# Swapping nanobody side chains against a colicin E3-like ribonuclease domain

The target is a colicin E3-like ribonuclease domain-containing protein from Mycobacteriales.

Target sequence: MTYTPLPRDSPFLAGLERVSRNGGPHRFRDDDYIYEYDPTHGGELEIYNRQGYHRGVANVMTGEVIKPAVKGRRIDV

Starting nanobody, numbered sequentially along the chain: QVQLVESGGGLVQAGGSLRLSCAASGFTSSSPVIAWYRQAPGKEREWVAAINVRNGVAKYADSVKGRFTISRDNAKNTVYLQMNSLKPEDTAVYYCYVFRGGQYWGQGTQVTVSA

Structure prediction before any mutation:
């Protein structure tokens, strides 16, 4: 298992608004979703709807959905 | 709604060049990222390049760095993939892709590079 730091030059992340937080994963958002960076698995984005329910996992560079939603996974919004 | 149309594919000899276009329509505001993917017969689809169309931040897969350049023409809502020094292993159907409230794929354009 490898830790991949948040990429500094992702085209997809550059289009997102960074959410300020006290601790926890790096969090971003757009009009539709909230994204949290997962440094495992080579670096991935966890996608959540605006109510905090998981919708899938995306490629950090492109936003391509690469894994489906995990039932019961959620975040505080 | 969102539509993506690729063009510019064709047959070219190794060492040659092609420029692909991805025309985007159905957006009401700027599309944040357009990506190119490719798929060769019997292989999984692979990412090639992506560009943030608002600020021009671009990124490339290692297999194409130094040979391919992604760019945007804001007036035409079109993203280009300039492919230079083409190799037979670049032969694939090339797709453009957008994630904006959902996943959108173009229909693809065939690129064939002969030895």
């Amino acid at each position: 298992m490898t830790y991949t730091p948040l990429p500094r030059d992702s085209p997809f992340l550059a289009g997102l608004e960074r959410v300020s937080r006290n601790g926890g994963p790096h969090r971003f958002r757009d009009d539709d979703y909230i994204y949290e960076y997962d440094p495992t698995h080579g670096g991935e984005l966890e996608i959540y709807n605006r109510q905090g329910y998981h919708r899938g996992v995306a490629n950090v560079m492109t936003g391509e959905v690469i894994k489906p939603a995990v039932k019961g996974r959620r975040i505080d919004v | 709604q969102v539509q993506l149309v690729e063009s510019g594919g064709g047959l070219v000899q190794a060492g040659g060049s092609l420029r692909l276009s991805c025309a985007a329509s159905g957006f009401t505001s700027s599309s944040p990222v357009i990506a190119w993917y490719r798929q060769a017969p019997g292989k999984e689809r692979e990412w090639v390049a992506a560009i943030n169309v608002r600020n021009g931040v671009a990124k490339y897969a290692d297999s194409v760095k130094g040979r391919f350049t992604i760019s945007r023409d804001n007036a035409k809502n079109t993203v280009y993939l300039q492919m230079n020094s083409l190799k037979p292993e670049d032969t694939a159907v090339y797709y453009c892709y957008v994630f904006r409230g959902g996943q959108y794929w173009g229909q693809g354009t065939q690129v064939t590079v002969s030895a």

All structures and binding outcomes here come from computation, not measurement.

## Ile51 to Tyr

If the nanobody's Ile51, in CDR2, were swapped to Tyr, would predicted binding suffer?

Result: No, it would hold steady. Both side chains only graze the target's Pro11, so the aromatic ring finds nothing new. The starting design remains the incumbent, the best so far.

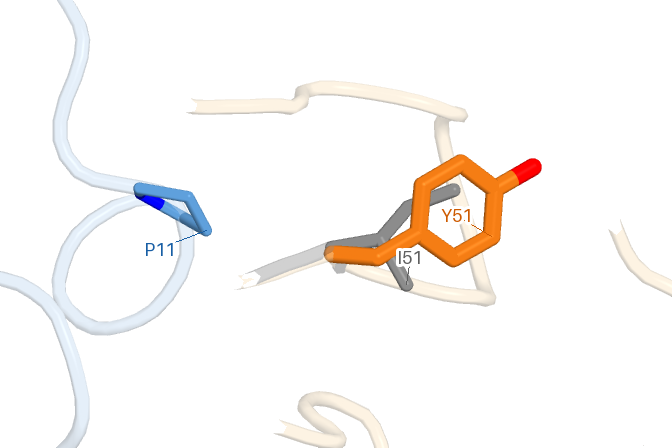
Ile51 to Tyr near Pro11, with the old side chain gray, the new one orange and target residues blue. Throughout, dashed lines are the polar contacts of just the one model drawn; the discussion ignores those that don't recur across predictions.

## Asn55 to Trp, Gly101 to Tyr

Is swapping Asn55 to Trp and Gly101 to Tyr harmful or helpful to the modelled complex?

Result: Harmful. Asn55 in CDR2 skims the target's Ala14, and Gly101 in CDR3 skims its Asp32 and Tyr33. With large rings at both sites, the mutant has no reliable pose, so neither swap can be singled out. Both are dropped.

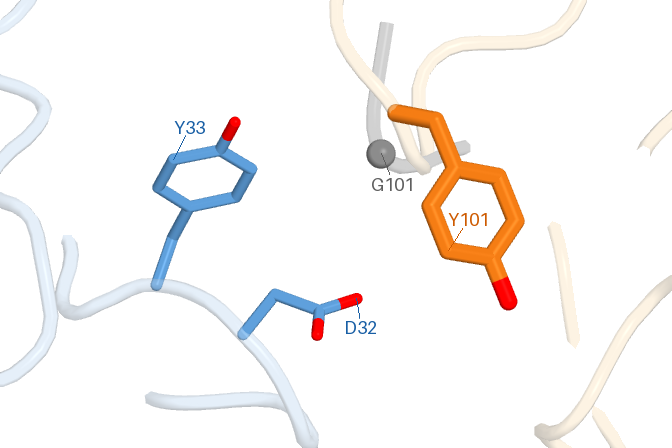
Gly101 to Tyr, with the target's Asp32 and Tyr33.

## Ala58 to Asn

Statement: Ala58 to Asn, in CDR2, would impair predicted recognition of the target. True?

Result: Not true; it would improve. Ala58 brushes the target's Pro11, and Asn brushes Asp9 as well. Next door, the binder's Val57 gains contact with target Ala14, so the benefit may come from how the loop settles. This mutant becomes the incumbent.

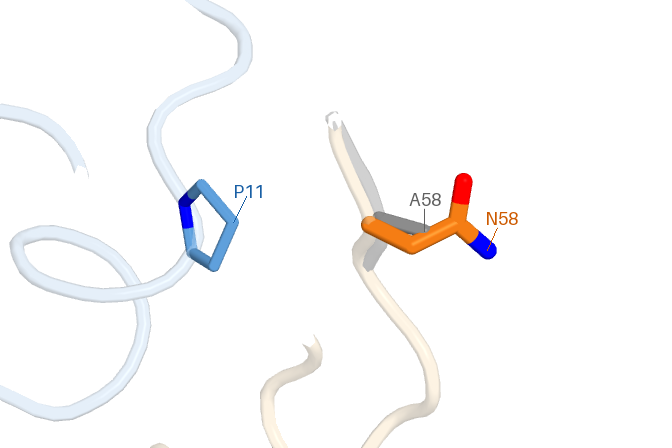
Ala58 to Asn, with the target's Pro11.

## Ser31 to Gln, Tyr97 to His

Plainly, does swapping Ser31 to Gln and Tyr97 to His help or harm predicted binding?

Result: It helps. In CDR1, Ser31 has no lasting contact, while the longer Gln reaches the target's Gly15. In CDR3, His97 gives up Tyr's contact and backbone hydrogen bond with target Gly63 but stays against Glu64, which the binder's Gln103 now also meets. The binder's Arg100 loses a salt bridge to target Asp32. Both swaps carry forward, sharing the credit.

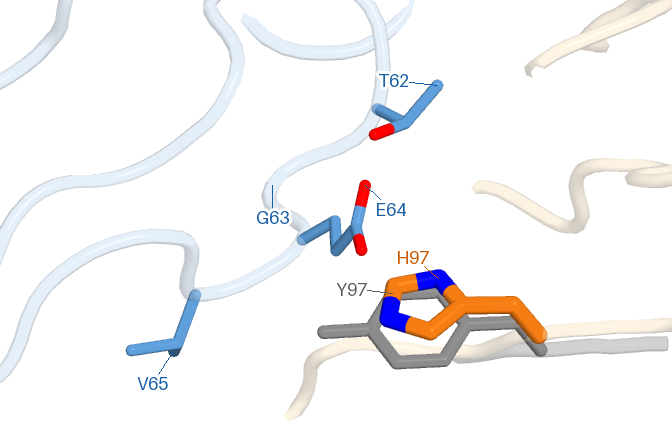
Tyr97 to His, with the target's Thr62 through Val65.

## Ile51 to Phe, Gln103 to Phe

If Ile51 and Gln103 both became Phe, would predicted binding suffer?

Result: Yes, severely. Gln103 in CDR3 lies against the target's Glu64 and Val65 and hydrogen-bonds to the Val65 backbone, which a Phe side chain cannot do. The mutant has no dependable pose. Since peripheral position 51 tolerates Tyr, position 103 is the likelier cause. The incumbent stays.

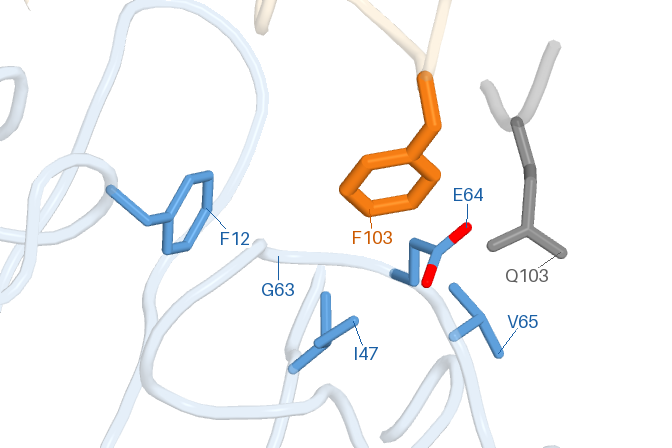
Gln103 to Phe, with target residues including Glu64 and Val65.

## Val57 to Phe

Is Val57 to Phe, in CDR2, harmful or helpful to the modelled complex?

Result: Harmful. Val sits against the target's Pro11 and Ala14, whereas Phe leaves Ala14 and lies along Asp9, Ser10 and Pro11. The binder's Trp47 also loses target Met61. The ring may be too bulky here, and Val stays.

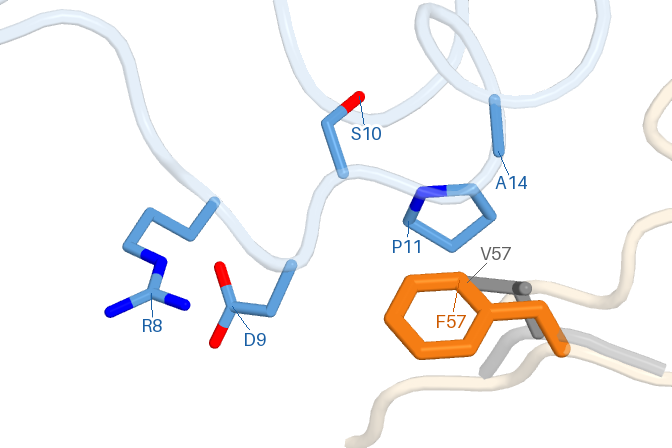
Val57 to Phe, with the target's Arg8 through Pro11 and Ala14.

## Phe99 to Tyr

Statement: Phe99 to Tyr, in CDR3, would impair predicted recognition. True?

Result: True, and badly. Phe99 nestles among the target's Phe12, Tyr33, Tyr35, Ile47, Gly63 and Val65, while Tyr keeps only Phe12. This largely hydrophobic pocket probably cannot accommodate the added hydroxyl, which takes up room and is costly to bury. Phe stays.

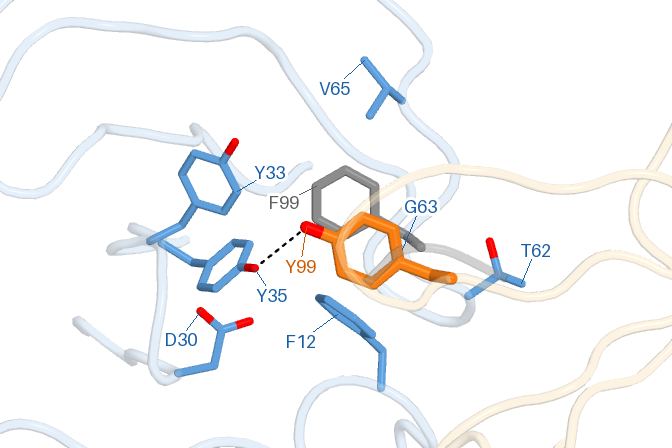
Phe99 to Tyr, with target residues including Phe12, Tyr33, Tyr35 and Val65.

## Val57 to Leu

Does Val57 to Leu help or harm predicted binding?

Result: Neither, really. Leu keeps the target's Pro11 and trades Ala14 for Asp9, and the binder's Trp47 again loses target Met61. Phe57 shares those losses, so its poorer showing may owe more to size or shape. The incumbent keeps Val.

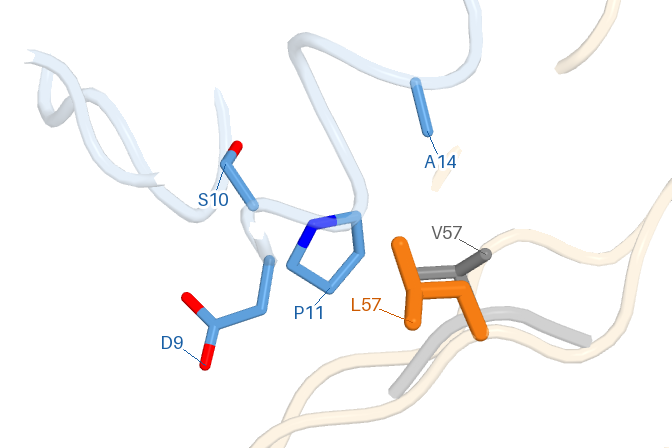
Val57 to Leu, with the target's Asp9, Ser10, Pro11 and Ala14.

## Asn55 to Arg, Val57 to Ser, Phe99 to Gln

If Asn55 became Arg, Val57 Ser and Phe99 Gln, would predicted binding suffer?

Result: Yes, greatly. Arg55 gains a firmer contact and a backbone hydrogen bond with the target's Ala14, but little Ser57 only skims Pro11 and Ala14. Polar Gln99 retains just Phe12 and Gly63 of the target's pocket. Lost hydrophobic packing probably outweighs the new bond, and all three swaps are dropped.

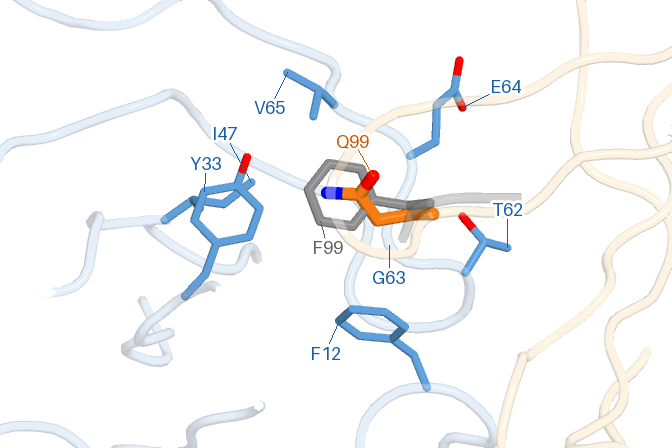
Phe99 to Gln, with target residues including Phe12, Tyr33, Ile47 and Gly63.

## Asn52 to Phe, Asn55 to Leu

Is swapping Asn52 to Phe and Asn55 to Leu, both in CDR2, harmful or helpful to the modelled complex?

Result: Very harmful. Asn52 rests on the target's Pro11 and hydrogen-bonds to its backbone, while Asn55 grazes Ala14. Neither replacement side chain can form such a bond, a plausible reason the mutant finds no convincing pose. The incumbent stays.

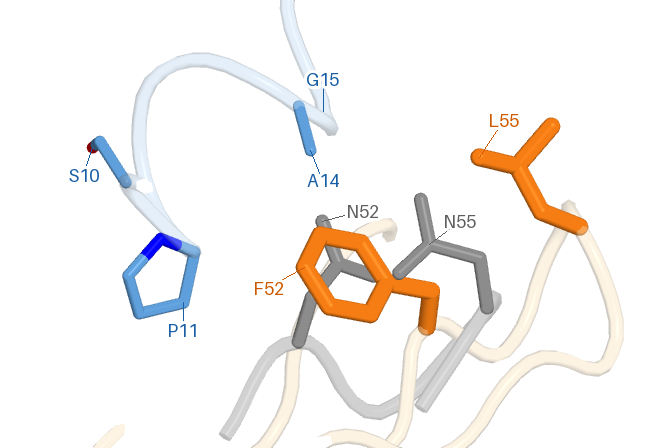
Asn52 to Phe and Asn55 to Leu, with the target's Ser10, Pro11, Ala14 and Gly15.

## Pro32 to Ala

Statement: Pro32 to Ala, in CDR1, would impair predicted recognition. True?

Result: Not true; it stays about level. Neither residue holds a steady contact with the target. Elsewhere, the binder's Arg100 gains a salt bridge to target Asp30 while its Trp47 loses Met61. The incumbent is unchanged.

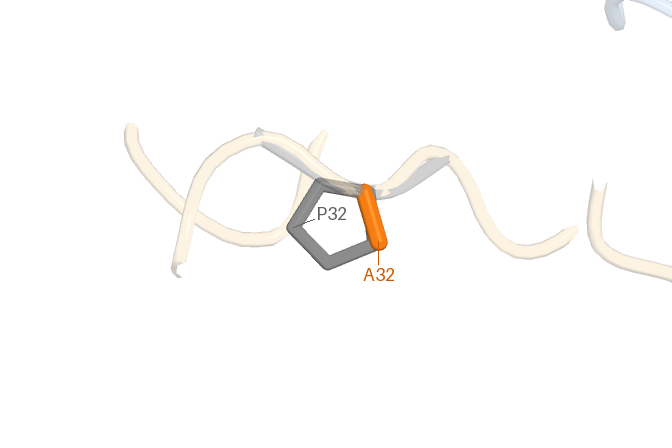
Pro32 to Ala, with no target residue close enough to draw.

## Val57 to Ile, Phe99 to Trp

Does swapping Val57 to Ile and Phe99 to Trp help or harm predicted binding?

Result: It does a lot of harm. Ile57 keeps the target's Pro11 but loses Ala14. Trp99 retains most pocket contacts and hydrogen-bonds to target Tyr35. The contacts do not explain so large a drop, though the bigger ring may strain the fit. Neither swap is kept.

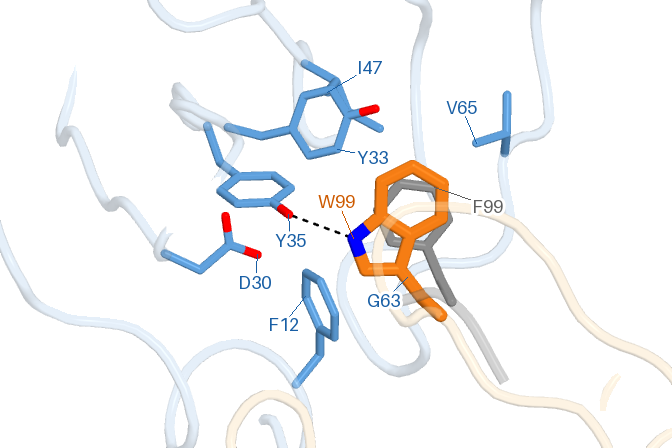
Phe99 to Trp, with target residues including Phe12, Tyr33, Tyr35 and Ile47.

## Val57 to Met, Gln103 to Met

If Val57 and Gln103 both became Met, would predicted binding suffer?

Result: Yes, sharply. Met57 keeps the target's Pro11 and Ala14 and adds Asp9. Met103 still lies against target Glu64 and Val65, but the hydrogen bond to the Val65 backbone is gone. That loss is the natural suspect, though it is not tested alone. The incumbent stays.

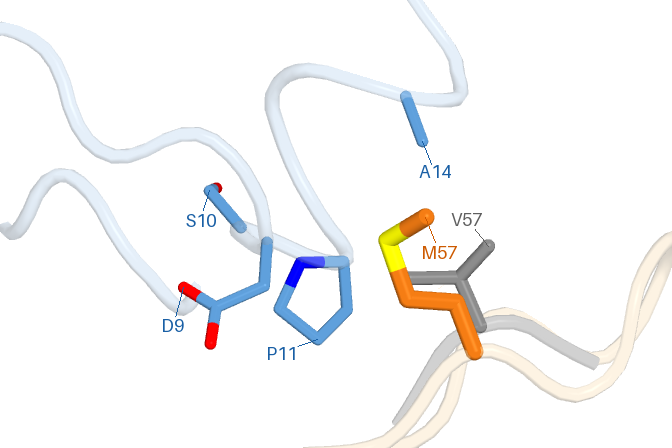
Val57 to Met, with the target's Asp9, Ser10, Pro11 and Ala14.

## Asn58 to Ala, His97 to Tyr

Is swapping Asn58 to Ala and His97 to Tyr harmful or helpful to the modelled complex?

Result: Very harmful. Tyr97 regains its hydrogen bond to the target's Gly63 backbone, but Ala58 no longer brushes Asp9. The binder's Val57 loses target Ala14, and its Gln103 loses Glu64. Only Gln31 now differs from the start, so it seems unable to sustain the earlier gains alone. Asn58 and His97 stay.

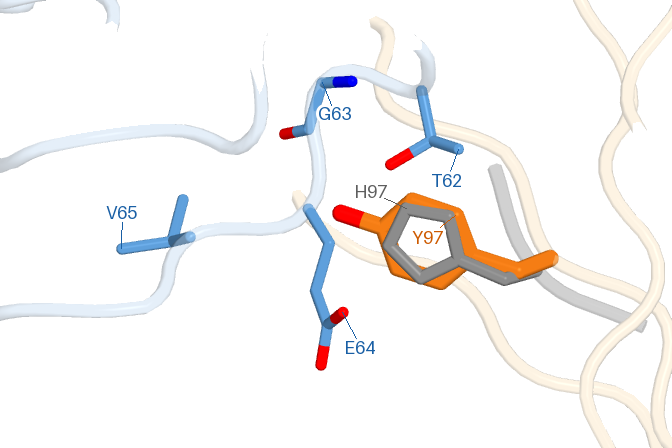
His97 to Tyr, with the target's Thr62 through Val65.

## Ile51 to Leu, Asn52 to Tyr, Val57 to Leu

Statement: Ile51 to Leu, Asn52 to Tyr and Val57 to Leu would together impair predicted recognition. True?

Result: True, severely. All three CDR2 positions border the target's Pro11, and the mutant has no trustworthy pose. Leu57 alone is neutral and position 51 is peripheral, so suspicion falls on replacing the compact, hydrogen-bonding Asn52 with a ring. The incumbent stays.

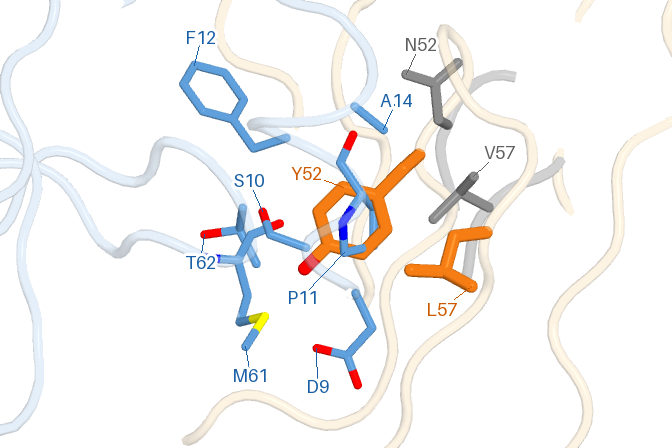
Asn52 to Tyr and Val57 to Leu, laid onto the earlier design's pose, with target residues including Pro11 and Ala14.

## Ala50 to Trp

Does Ala50 to Trp, in CDR2, help or harm predicted binding?

Result: It harms it greatly. Ala's methyl group sits directly against the target's Pro11, and with Trp no reliable pose emerges. There is probably no room for so large a side chain, and the swap is dropped.

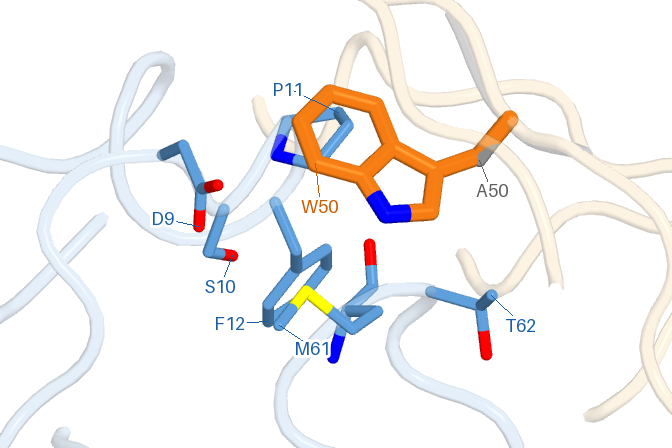
Ala50 to Trp, laid onto the earlier design's pose, with target residues including Pro11, Met61 and Thr62.

## Pro32 to Ala, Ala50 to Val, Asn58 to Tyr

If Pro32 became Ala, Ala50 Val and Asn58 Tyr, would predicted binding suffer?

Result: No, it would improve. Val50 keeps the target's Pro11 and also reaches Thr62, perhaps filling a gap too small for Trp. Ala32 still has no steady contact, and Tyr58 grazes Pro11 but no longer Asp9. Val50 is the most visible gain, though no mutant isolates it. All three swaps join the incumbent.

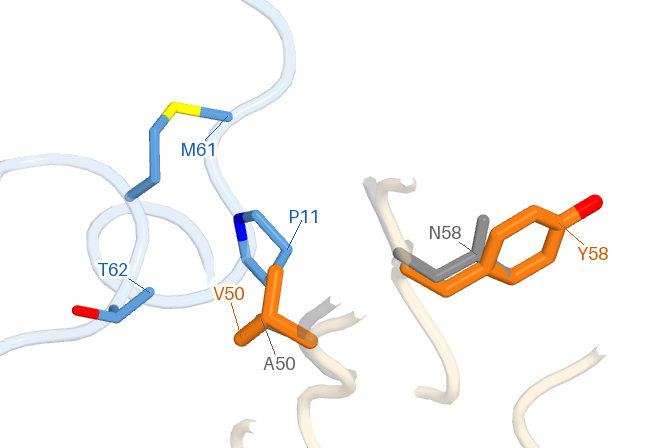
Ala50 to Val and Asn58 to Tyr, with the target's Pro11, Met61 and Thr62.

## His97 to Asn

Is His97 to Asn harmful or helpful to the modelled complex?

Result: Very harmful. His lies against the target's Glu64, while the smaller Asn makes no lasting contact, and the binder's Val33 loses target Pro11. Both His and Tyr reach Glu64, suggesting that a ring provides the needed reach. His stays.

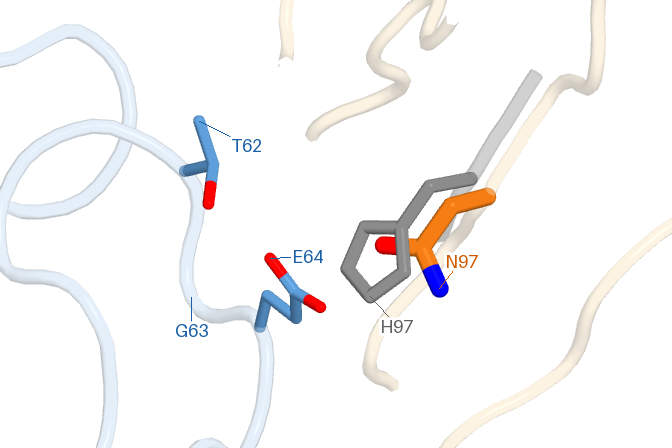
His97 to Asn, with the target's Thr62, Gly63 and Glu64.

## Val33 to Ala

Statement: Val33 to Ala, in CDR1, would impair predicted recognition. True?

Result: Not true; it would improve. Ala keeps Val's contacts with the target's Pro11 and Phe12, and the binder's Asn55 gains a hydrogen bond to the Ala14 backbone. The smaller side chain may let the surfaces settle closer. This mutant becomes the incumbent.

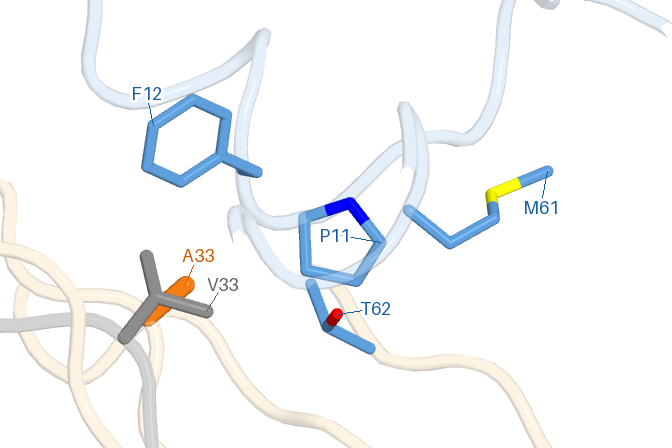
Val33 to Ala, with the target's Pro11, Phe12, Met61 and Thr62.

## What this target wants

The best design is that last mutant, carrying Gln31, Ala32, Ala33, Val50, Tyr58 and His97. It is predicted to bind far better than the start, with a confidently modelled interface.

Final sequence: QVQLVESGGGLVQAGGSLRLSCAASGFTSSQAAIAWYRQAPGKEREWVAVINVRNGVYKYADSVKGRFTISRDNAKNTVYLQMNSLKPEDTAVYYCHVFRGGQYWGQGTQVTVSA

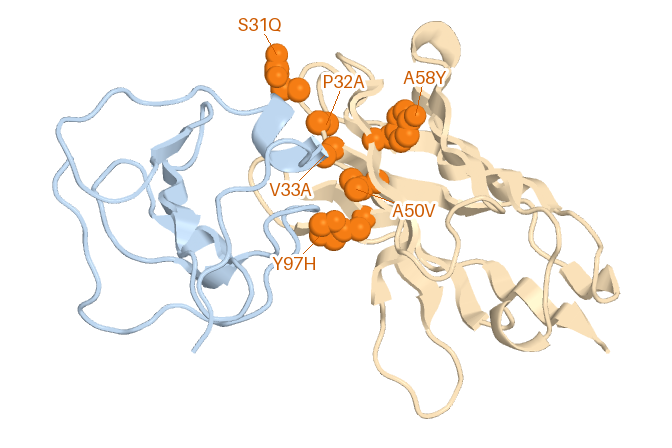
The final complex, with the target pale blue, the binder pale orange and side chains that differ from the start as orange spheres.

In the target's pocket around Phe12, Tyr33, Tyr35, Ile47 and Val65, the predictions favor Phe at binder position 99. Even Tyr is costly, and mutants carrying Gln or Trp also fare badly.

Around the target's Pro11 and Ala14, they favor compact binder residues: Ala33, Val50, and Val or Leu at 57, with Asn52 and Asn55 hydrogen-bonding to the target backbone. The binder's Lys59 adds a salt bridge to target Asp9.

Along the target's Met61 to Val65, they favor His97 against Glu64 and Gln103 bonded to the Val65 backbone. The framework contributes too, though no mutant probes it: Tyr37 hydrogen-bonds to target Thr62 and Glu64, Arg45 forms a salt bridge with Glu64, Trp105 rests against Glu64, and Trp47 covers Met61 and Thr62.

The predictions argue against large rings at binder positions 50 and 57, and probably 52, against shrinking 97 to Asn, and probably against losing the hydrogen bond at 103. Peripheral positions 32, 51 and 58 look more accommodating.